Side-chain replacements in a nanobody against a cupin protein

The target is a Cupin 2 domain-containing protein from Pirellulaceae.

Target sequence: MDAPFRGNLLAPPAATGSEEVVQTIDQSSHTRIERIVSNGQCSPPGFWYDQDEHEWVTVIAGQAKIRFDDHGDESIIHLRPGDHLTIEAHRRHRVEWTDTEEPTIWIAVFYDNRPDKI

Starting nanobody, numbered sequentially along the chain: QVQLQESGGGLVQPGGSLRLSCAASGSVSSINAMGWYRQDPGKGRELVALIQSNGSTDYAGSVKGRFTISRDNAKNTVYLEMSSLKPEDTAVYYCNALRQLRYLNFEEFWGQGTQVTVSS

Predicted structure:
């Protein structure tokens, strides 16, 4: 068998222009690891994410701000390279801002604890 | 393709009420949110209200307590109930729909707009 696939998470995005790029790095039945490159995108006005999965996320290049709405109590977390956090399932959040001067590279691990299917 | 058709605009006196409707047709099963924007002359469009498929709503601060967004999933239609209207609410109101492709990648659809005029 060939050697396991490998790559460089800091490699420039292959896509041109300003579109957000999402690459699945690895996955299993309960876990998904993704590399996400944002080029100044943010969540649409008024749109909030409320996801079934837990998400551990880090920024490894660029910068981003995530806004949380905890039952009406809003807060903002600024992520710089090396910063990380876990967003628990169903915690309402939105991406307030991503760096407009250089790409923001995120690594996200989505996971849950649901039983496997038969 | 998603098509959006607004109705319900018109002329109303200050303190009055209007109800806007926006019916969606076409590939509507994957729409994550629908809402309303408005545009003053010489300015960009601003969000007025948004309702997501899970029922979540968000409002511009200037309309909180006066406007209510709702949806009828069976008809793929959203409504904006506008009350206590003020002259500053005069604008073209645009229906907007969002399809989330992935994370921050969204497809947007727009109606043609309906004029709301609040004037004595």

All structures and binding outcomes here are computational predictions, and none was measured in an assay.

With the first mutant, F106→Q, the binder ended up with much weaker predicted binding than the starting design. In the binder's CDR3, F106 had rested against the target's P44 and F47. Glutamine reached only P44, and although the binder's Y103 gained a hydrogen bond to target E55, this apparently could not replace an aromatic ring against F47.

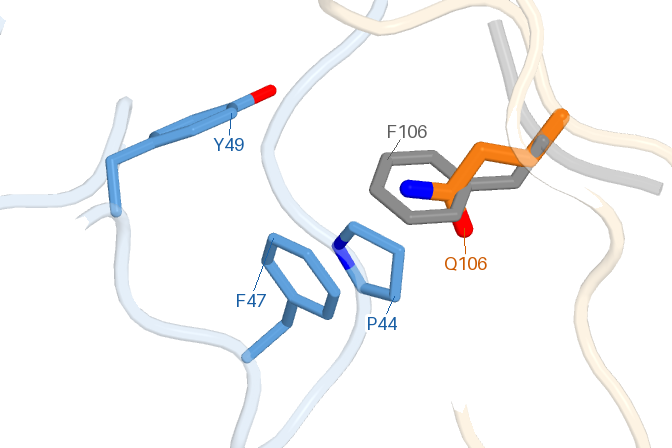
F106→Q near target P44, F47 and Y49, with the old side chain in gray, the new one in orange and target residues in blue. The close-ups each come from a single predicted structure, whose polar contacts are dashed; only those that persist from model to model count as bonds in the text.

The computed effect of A33→F/N105→K was strongly unfavorable. A33 in CDR1 had touched target F47, while N105 in CDR3 had hydrogen-bonded to the backbone of target E20. The mutant could not be placed reliably on the target. Crowding by the phenylalanine is plausible, but either replacement could have been responsible.

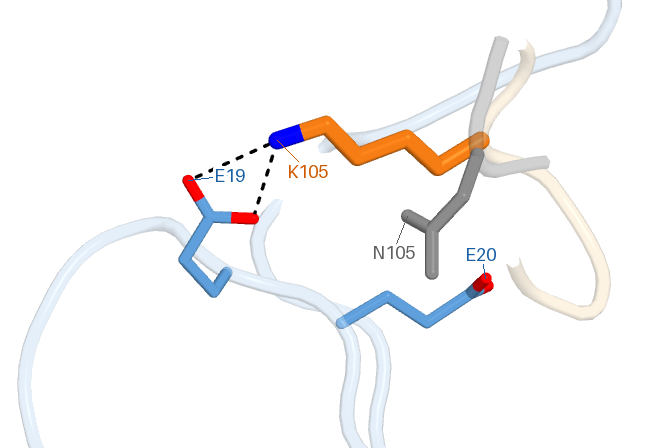
N105→K near target E19 and E20.

In silico, the affinity of L98→F declined relative to the starting design. This CDR3 position kept its contact with target P44 and now reached F47 too, while the binder's N32 lost touch with F47. The larger ring may have disturbed the fit around that residue despite adding hydrophobic surface.

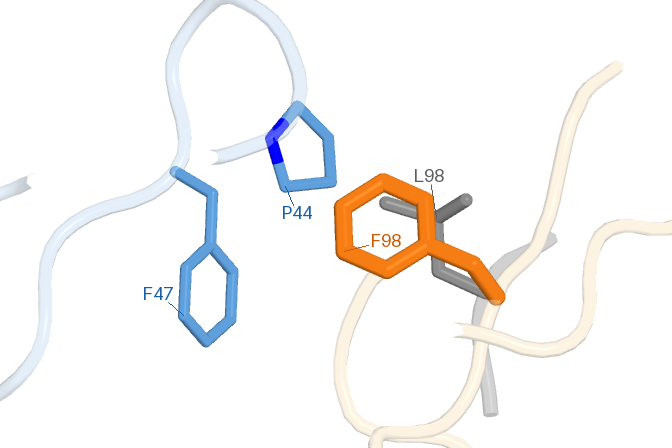
L98→F near target P44 and F47.

The target was predicted to associate less readily with D58→T/L104→Y. In CDR2, threonine added a hydrogen bond to the backbone of target G46. In CDR3, tyrosine gave up leucine's contacts with target Q41, C42 and S43 and met I36, Y49 and W106 instead, while the binder's N105 lost its hydrogen bond to the E20 backbone. That rearrangement may have been costly, though the two replacements were not separated.

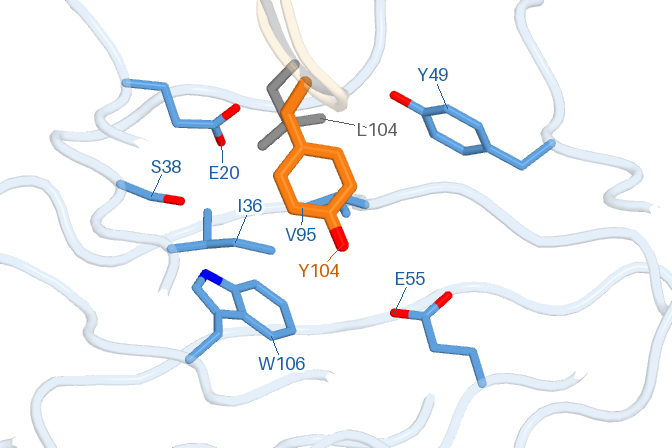
L104→Y among target E20, I36, S38, Y49, E55, V95 and W106.

In the model, N32→L appeared to leave the nanobody worse at binding. Both side chains at this CDR1 position lay against target F47, and the binder's N105 even gained a backbone hydrogen bond to target E20. The contacts did not explain the decline.

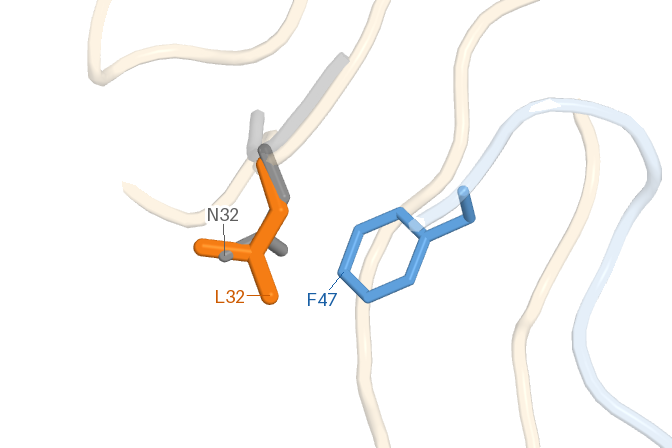
N32→L beside target F47.

For L50→F/Y103→V, predicted binding deteriorated sharply, and no dependable complex emerged. L50 in CDR2 had covered target G46 and F47. Y103 in CDR3 had lain against target V22, E34, I36 and F110, hydrogen-bonding to E34 and, through its backbone, to Y49. Two separate patches changed together, so the cause remained open.

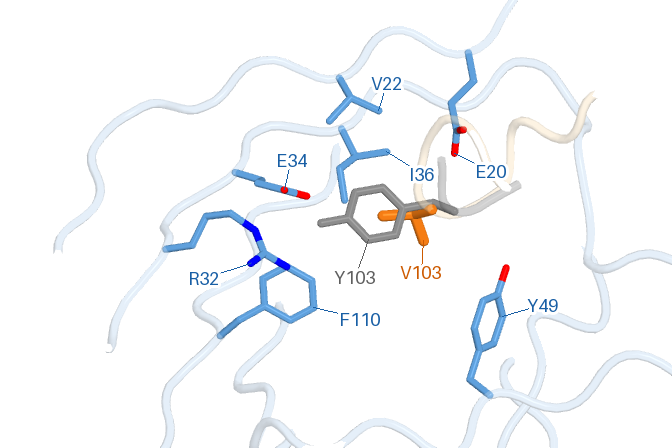
Y103→V among target E20, V22, R32, E34, I36, Y49 and F110.

As for R102→S, the binder ended up binding better in the prediction, and this mutant became the best design so far. The CDR3 arginine had touched target V22 and formed a salt bridge with E34, but it also sat near the positive charge of R32. Serine hydrogen-bonded to target E20 instead. The binder's Y103 gained a backbone hydrogen bond to E20 and a contact with V95, and its D58 met target W48, although the N32 contact with F47 and the N105 bond to the E20 backbone were lost. A small, neutral side chain may have let the loop settle more comfortably.

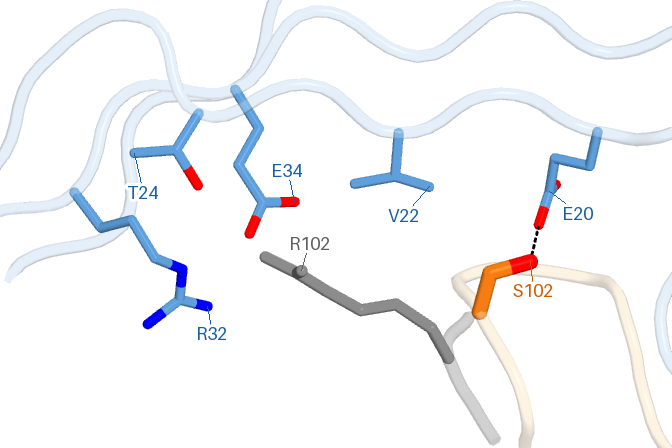
R102→S near target E20, V22, T24, R32 and E34.

Made on the design carrying S102, F106→L had a strongly unfavorable computed effect and left the binder's position uncertain. Leucine is hydrophobic, so this suggested that greasiness alone was insufficient against target P44 and F47. The broad, flat ring probably mattered.

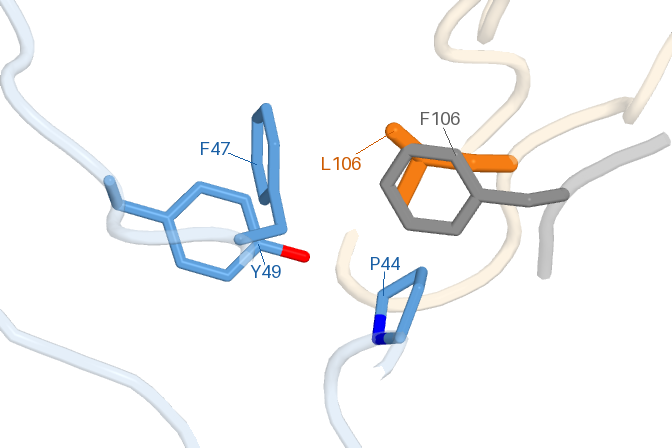
F106→L near target P44, F47 and Y49.

The modelled affinity of A33→G/Q52→D fell far below that of the best design so far, with no trustworthy binding geometry. Both original residues had touched target F47, and Q52 in CDR2 had also hydrogen-bonded to the backbone of W48. Glycine removes a methyl group, while aspartate is shorter than glutamine and cannot ordinarily donate a hydrogen bond. Either could have undermined this patch.

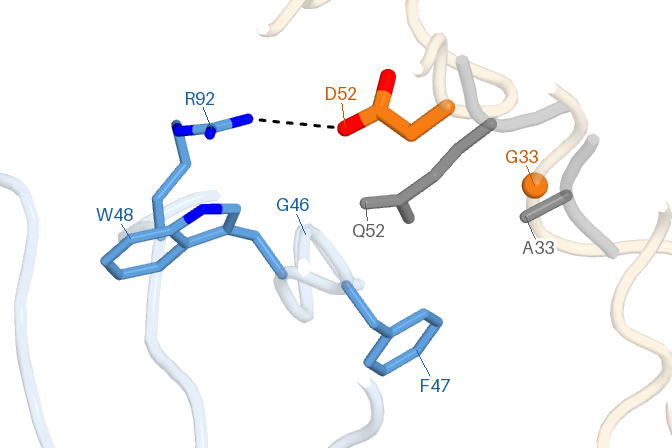
Q52→D/A33→G near target G46, F47, W48 and R92.

The target was expected to associate far less readily with Q52→A/Y103→S, which also lacked a convincing placement. Alanine could not supply the glutamine's hydrogen bond to target W48, and serine offered little to I36, V95 and W106, which the tyrosine had been touching. Their separate costs were unknown.

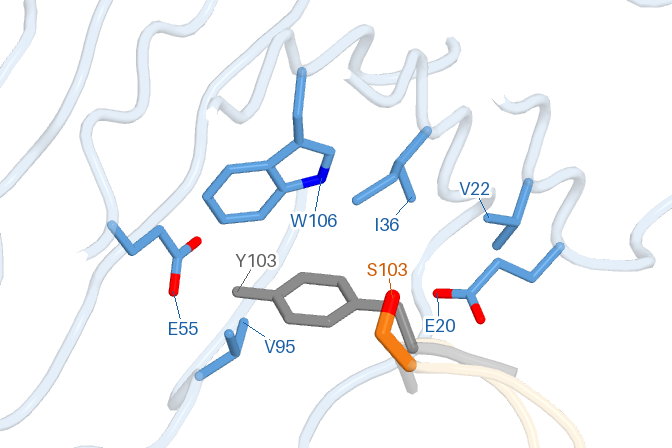
Y103→S, with the mutant laid onto the earlier design's pose, near target E20, V22, I36, E55, V95 and W106.

In the model, Y103→P/N105→D appeared to make the nanobody a better binder, and both replacements joined S102 in the best design so far. Proline nestled against target E20, V22 and I36 and kept the backbone hydrogen bond to Y49, though it gave up tyrosine's backbone bond to E20 and its reach to V95 and W106. Aspartate lay against target E20 and Q41, hydrogen-bonding to Q41 and to the E20 backbone. Proline may have stiffened CDR3 in a useful shape while aspartate secured it, but this mutant could not divide the credit.

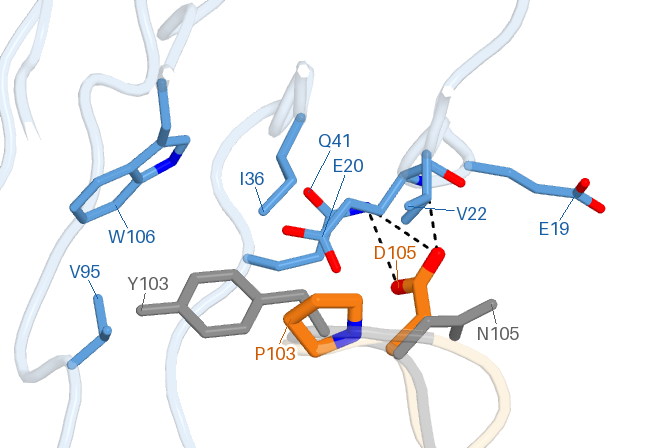
Y103→P/N105→D among target E19, E20, V22, I36, Q41, V95 and W106.

For N54→D/L98→V, predicted binding deteriorated greatly, and the complex could not be modelled with confidence. N54 in CDR2 had only grazed target D50, and the binder's L98 had rested on P44. A negative charge near D50 could be repulsive, and the shorter valine might fall short of P44. Neither idea was tested alone.

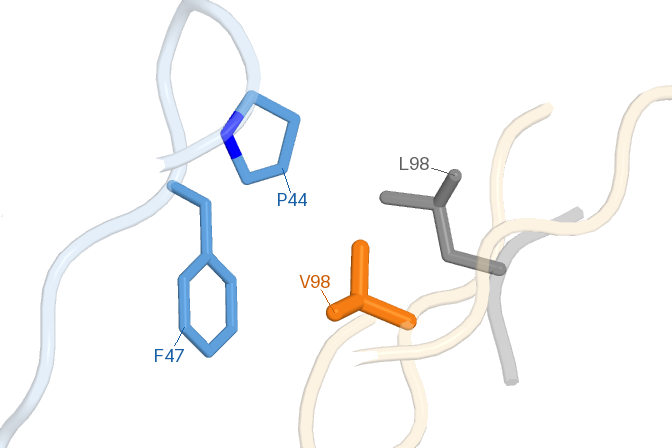
L98→V near target P44 and F47.

With Q52→S/L104→Y, the binder ended up with far weaker predicted binding and no reliable position on the target. Serine was probably too short to reproduce the glutamine's contacts with target F47 and W48, and tyrosine replaced a leucine fitted against E20, Q41, C42 and V95. Both positions had already featured in unfavorable pairs, again with a second replacement clouding the cause.

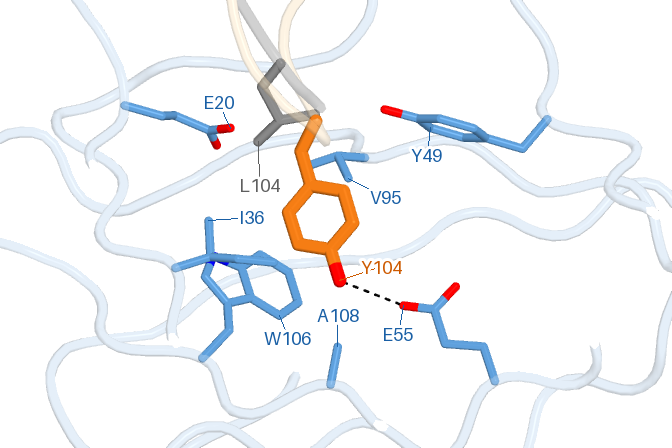
L104→Y among target E20, I36, Y49, E55, V95, W106 and A108.

The computed effect of L50→R was roughly neutral, and leucine was retained. Arginine kept the contacts with target G46 and F47, presumably through its long aliphatic stem, and added a hydrogen bond to the P45 backbone. The binder's D58 also gained a hydrogen bond to target W48 and a salt bridge with R92. The cost of shedding water from these polar groups may have cancelled the benefit.

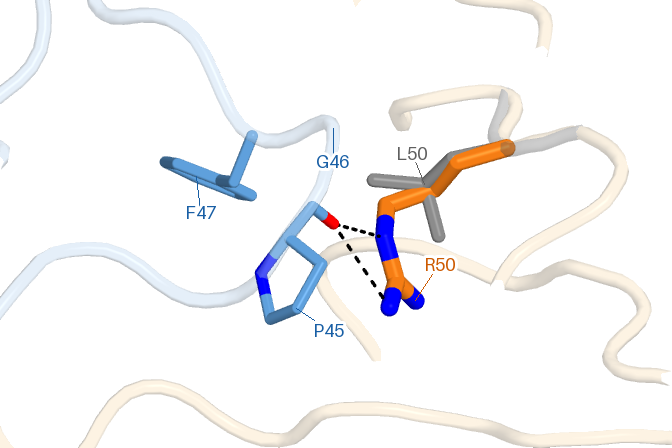
L50→R near target P45, G46 and F47.

In silico, the affinity of F106→G dropped far below that of the best design so far, and no credible complex was found. Glycine left no side chain to meet target P44 and F47. Together with glutamine and leucine, it pointed to a specific need for the ring.

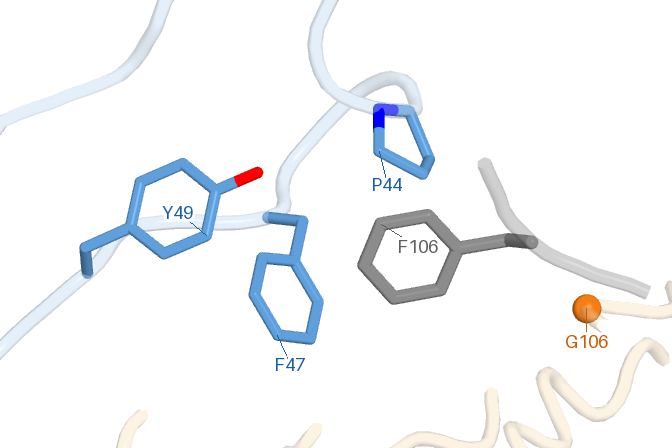
F106→G, with the mutant laid onto the earlier design's pose, near target P44, F47 and Y49.

The target was predicted to associate less readily with the reversion S102→R. This time arginine formed a salt bridge with target E19, hydrogen-bonded to the E20 backbone and touched E20 and V22. Those attractive-looking contacts did not account for the result. Serine had now been preferred in two settings, so repulsion from target R32, seen only in the first, was unlikely to be the whole explanation.

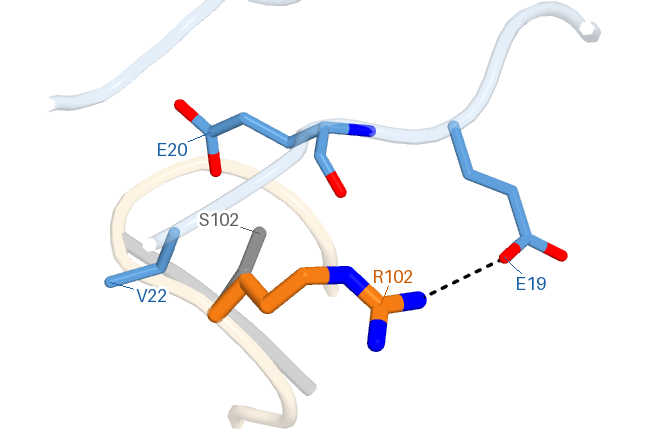
S102→R near target E19, E20 and V22.

In the model, S102→R/D105→N appeared to leave the nanobody much worse at binding. Arginine again paired with target E19, but asparagine lost the aspartate's contacts with Q41, and the binder's P103 slipped away from target I36. Because the decline was larger than with S102→R alone, aspartate at 105 seemed to help in its own right, at least alongside arginine.

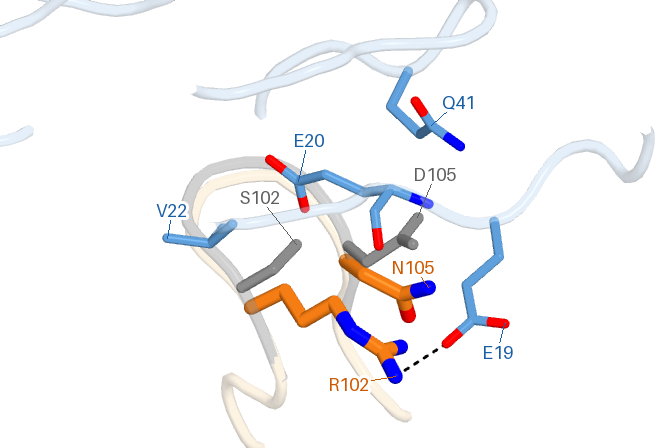
S102→R/D105→N near target E19, E20, V22 and Q41.

The best design overall carried R102→S/Y103→P/N105→D, all in CDR3. It was predicted to bind far better than the starting nanobody, with a confidently modelled interface.

Final sequence: QVQLQESGGGLVQPGGSLRLSCAASGSVSSINAMGWYRQDPGKGRELVALIQSNGSTDYAGSVKGRFTISRDNAKNTVYLEMSSLKPEDTAVYYCNALRQLSPLDFEEFWGQGTQVTVSS

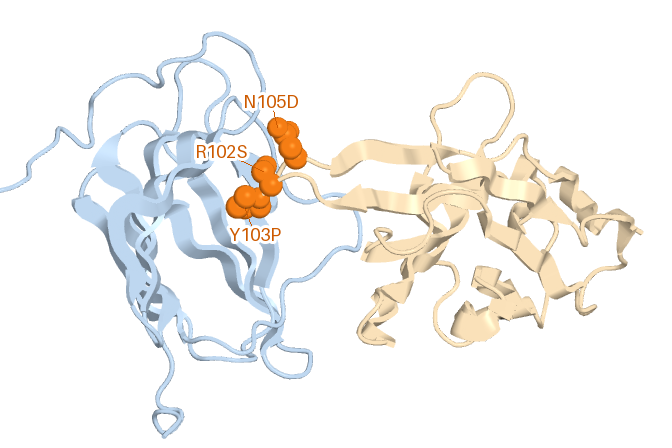
The whole final complex, with the target in pale blue, the binder in pale orange and side chains that differ from the start as orange spheres.

The predictions favored a binder that held two parts of this target. The first was the loop from P44 to W48, especially F47. There the clearest requirement was the aromatic ring of binder F106, since glutamine, leucine and glycine were all strongly disfavored. Around it, the preferred design kept a small A33, leucines at 47, 50 and 98, and Q52 bonded to the W48 backbone, with S56 and T57 hydrogen-bonding to target R92. Position 50 also tolerated arginine, while the evidence for A33 and Q52 came only from paired replacements.

The second part was the surface around target E20, V22, I36, Q41 and V95. Here the predictions favored compact CDR3 residues: a small polar serine at 102, proline at 103, leucine at 104 and an aspartate at 105 able to hydrogen-bond to Q41. They argued against arginine at 102, phenylalanine at 98, leucine at 32 and, less certainly, tyrosine at 104. Extra bulk or an extra salt bridge did not by itself improve predicted binding to this target.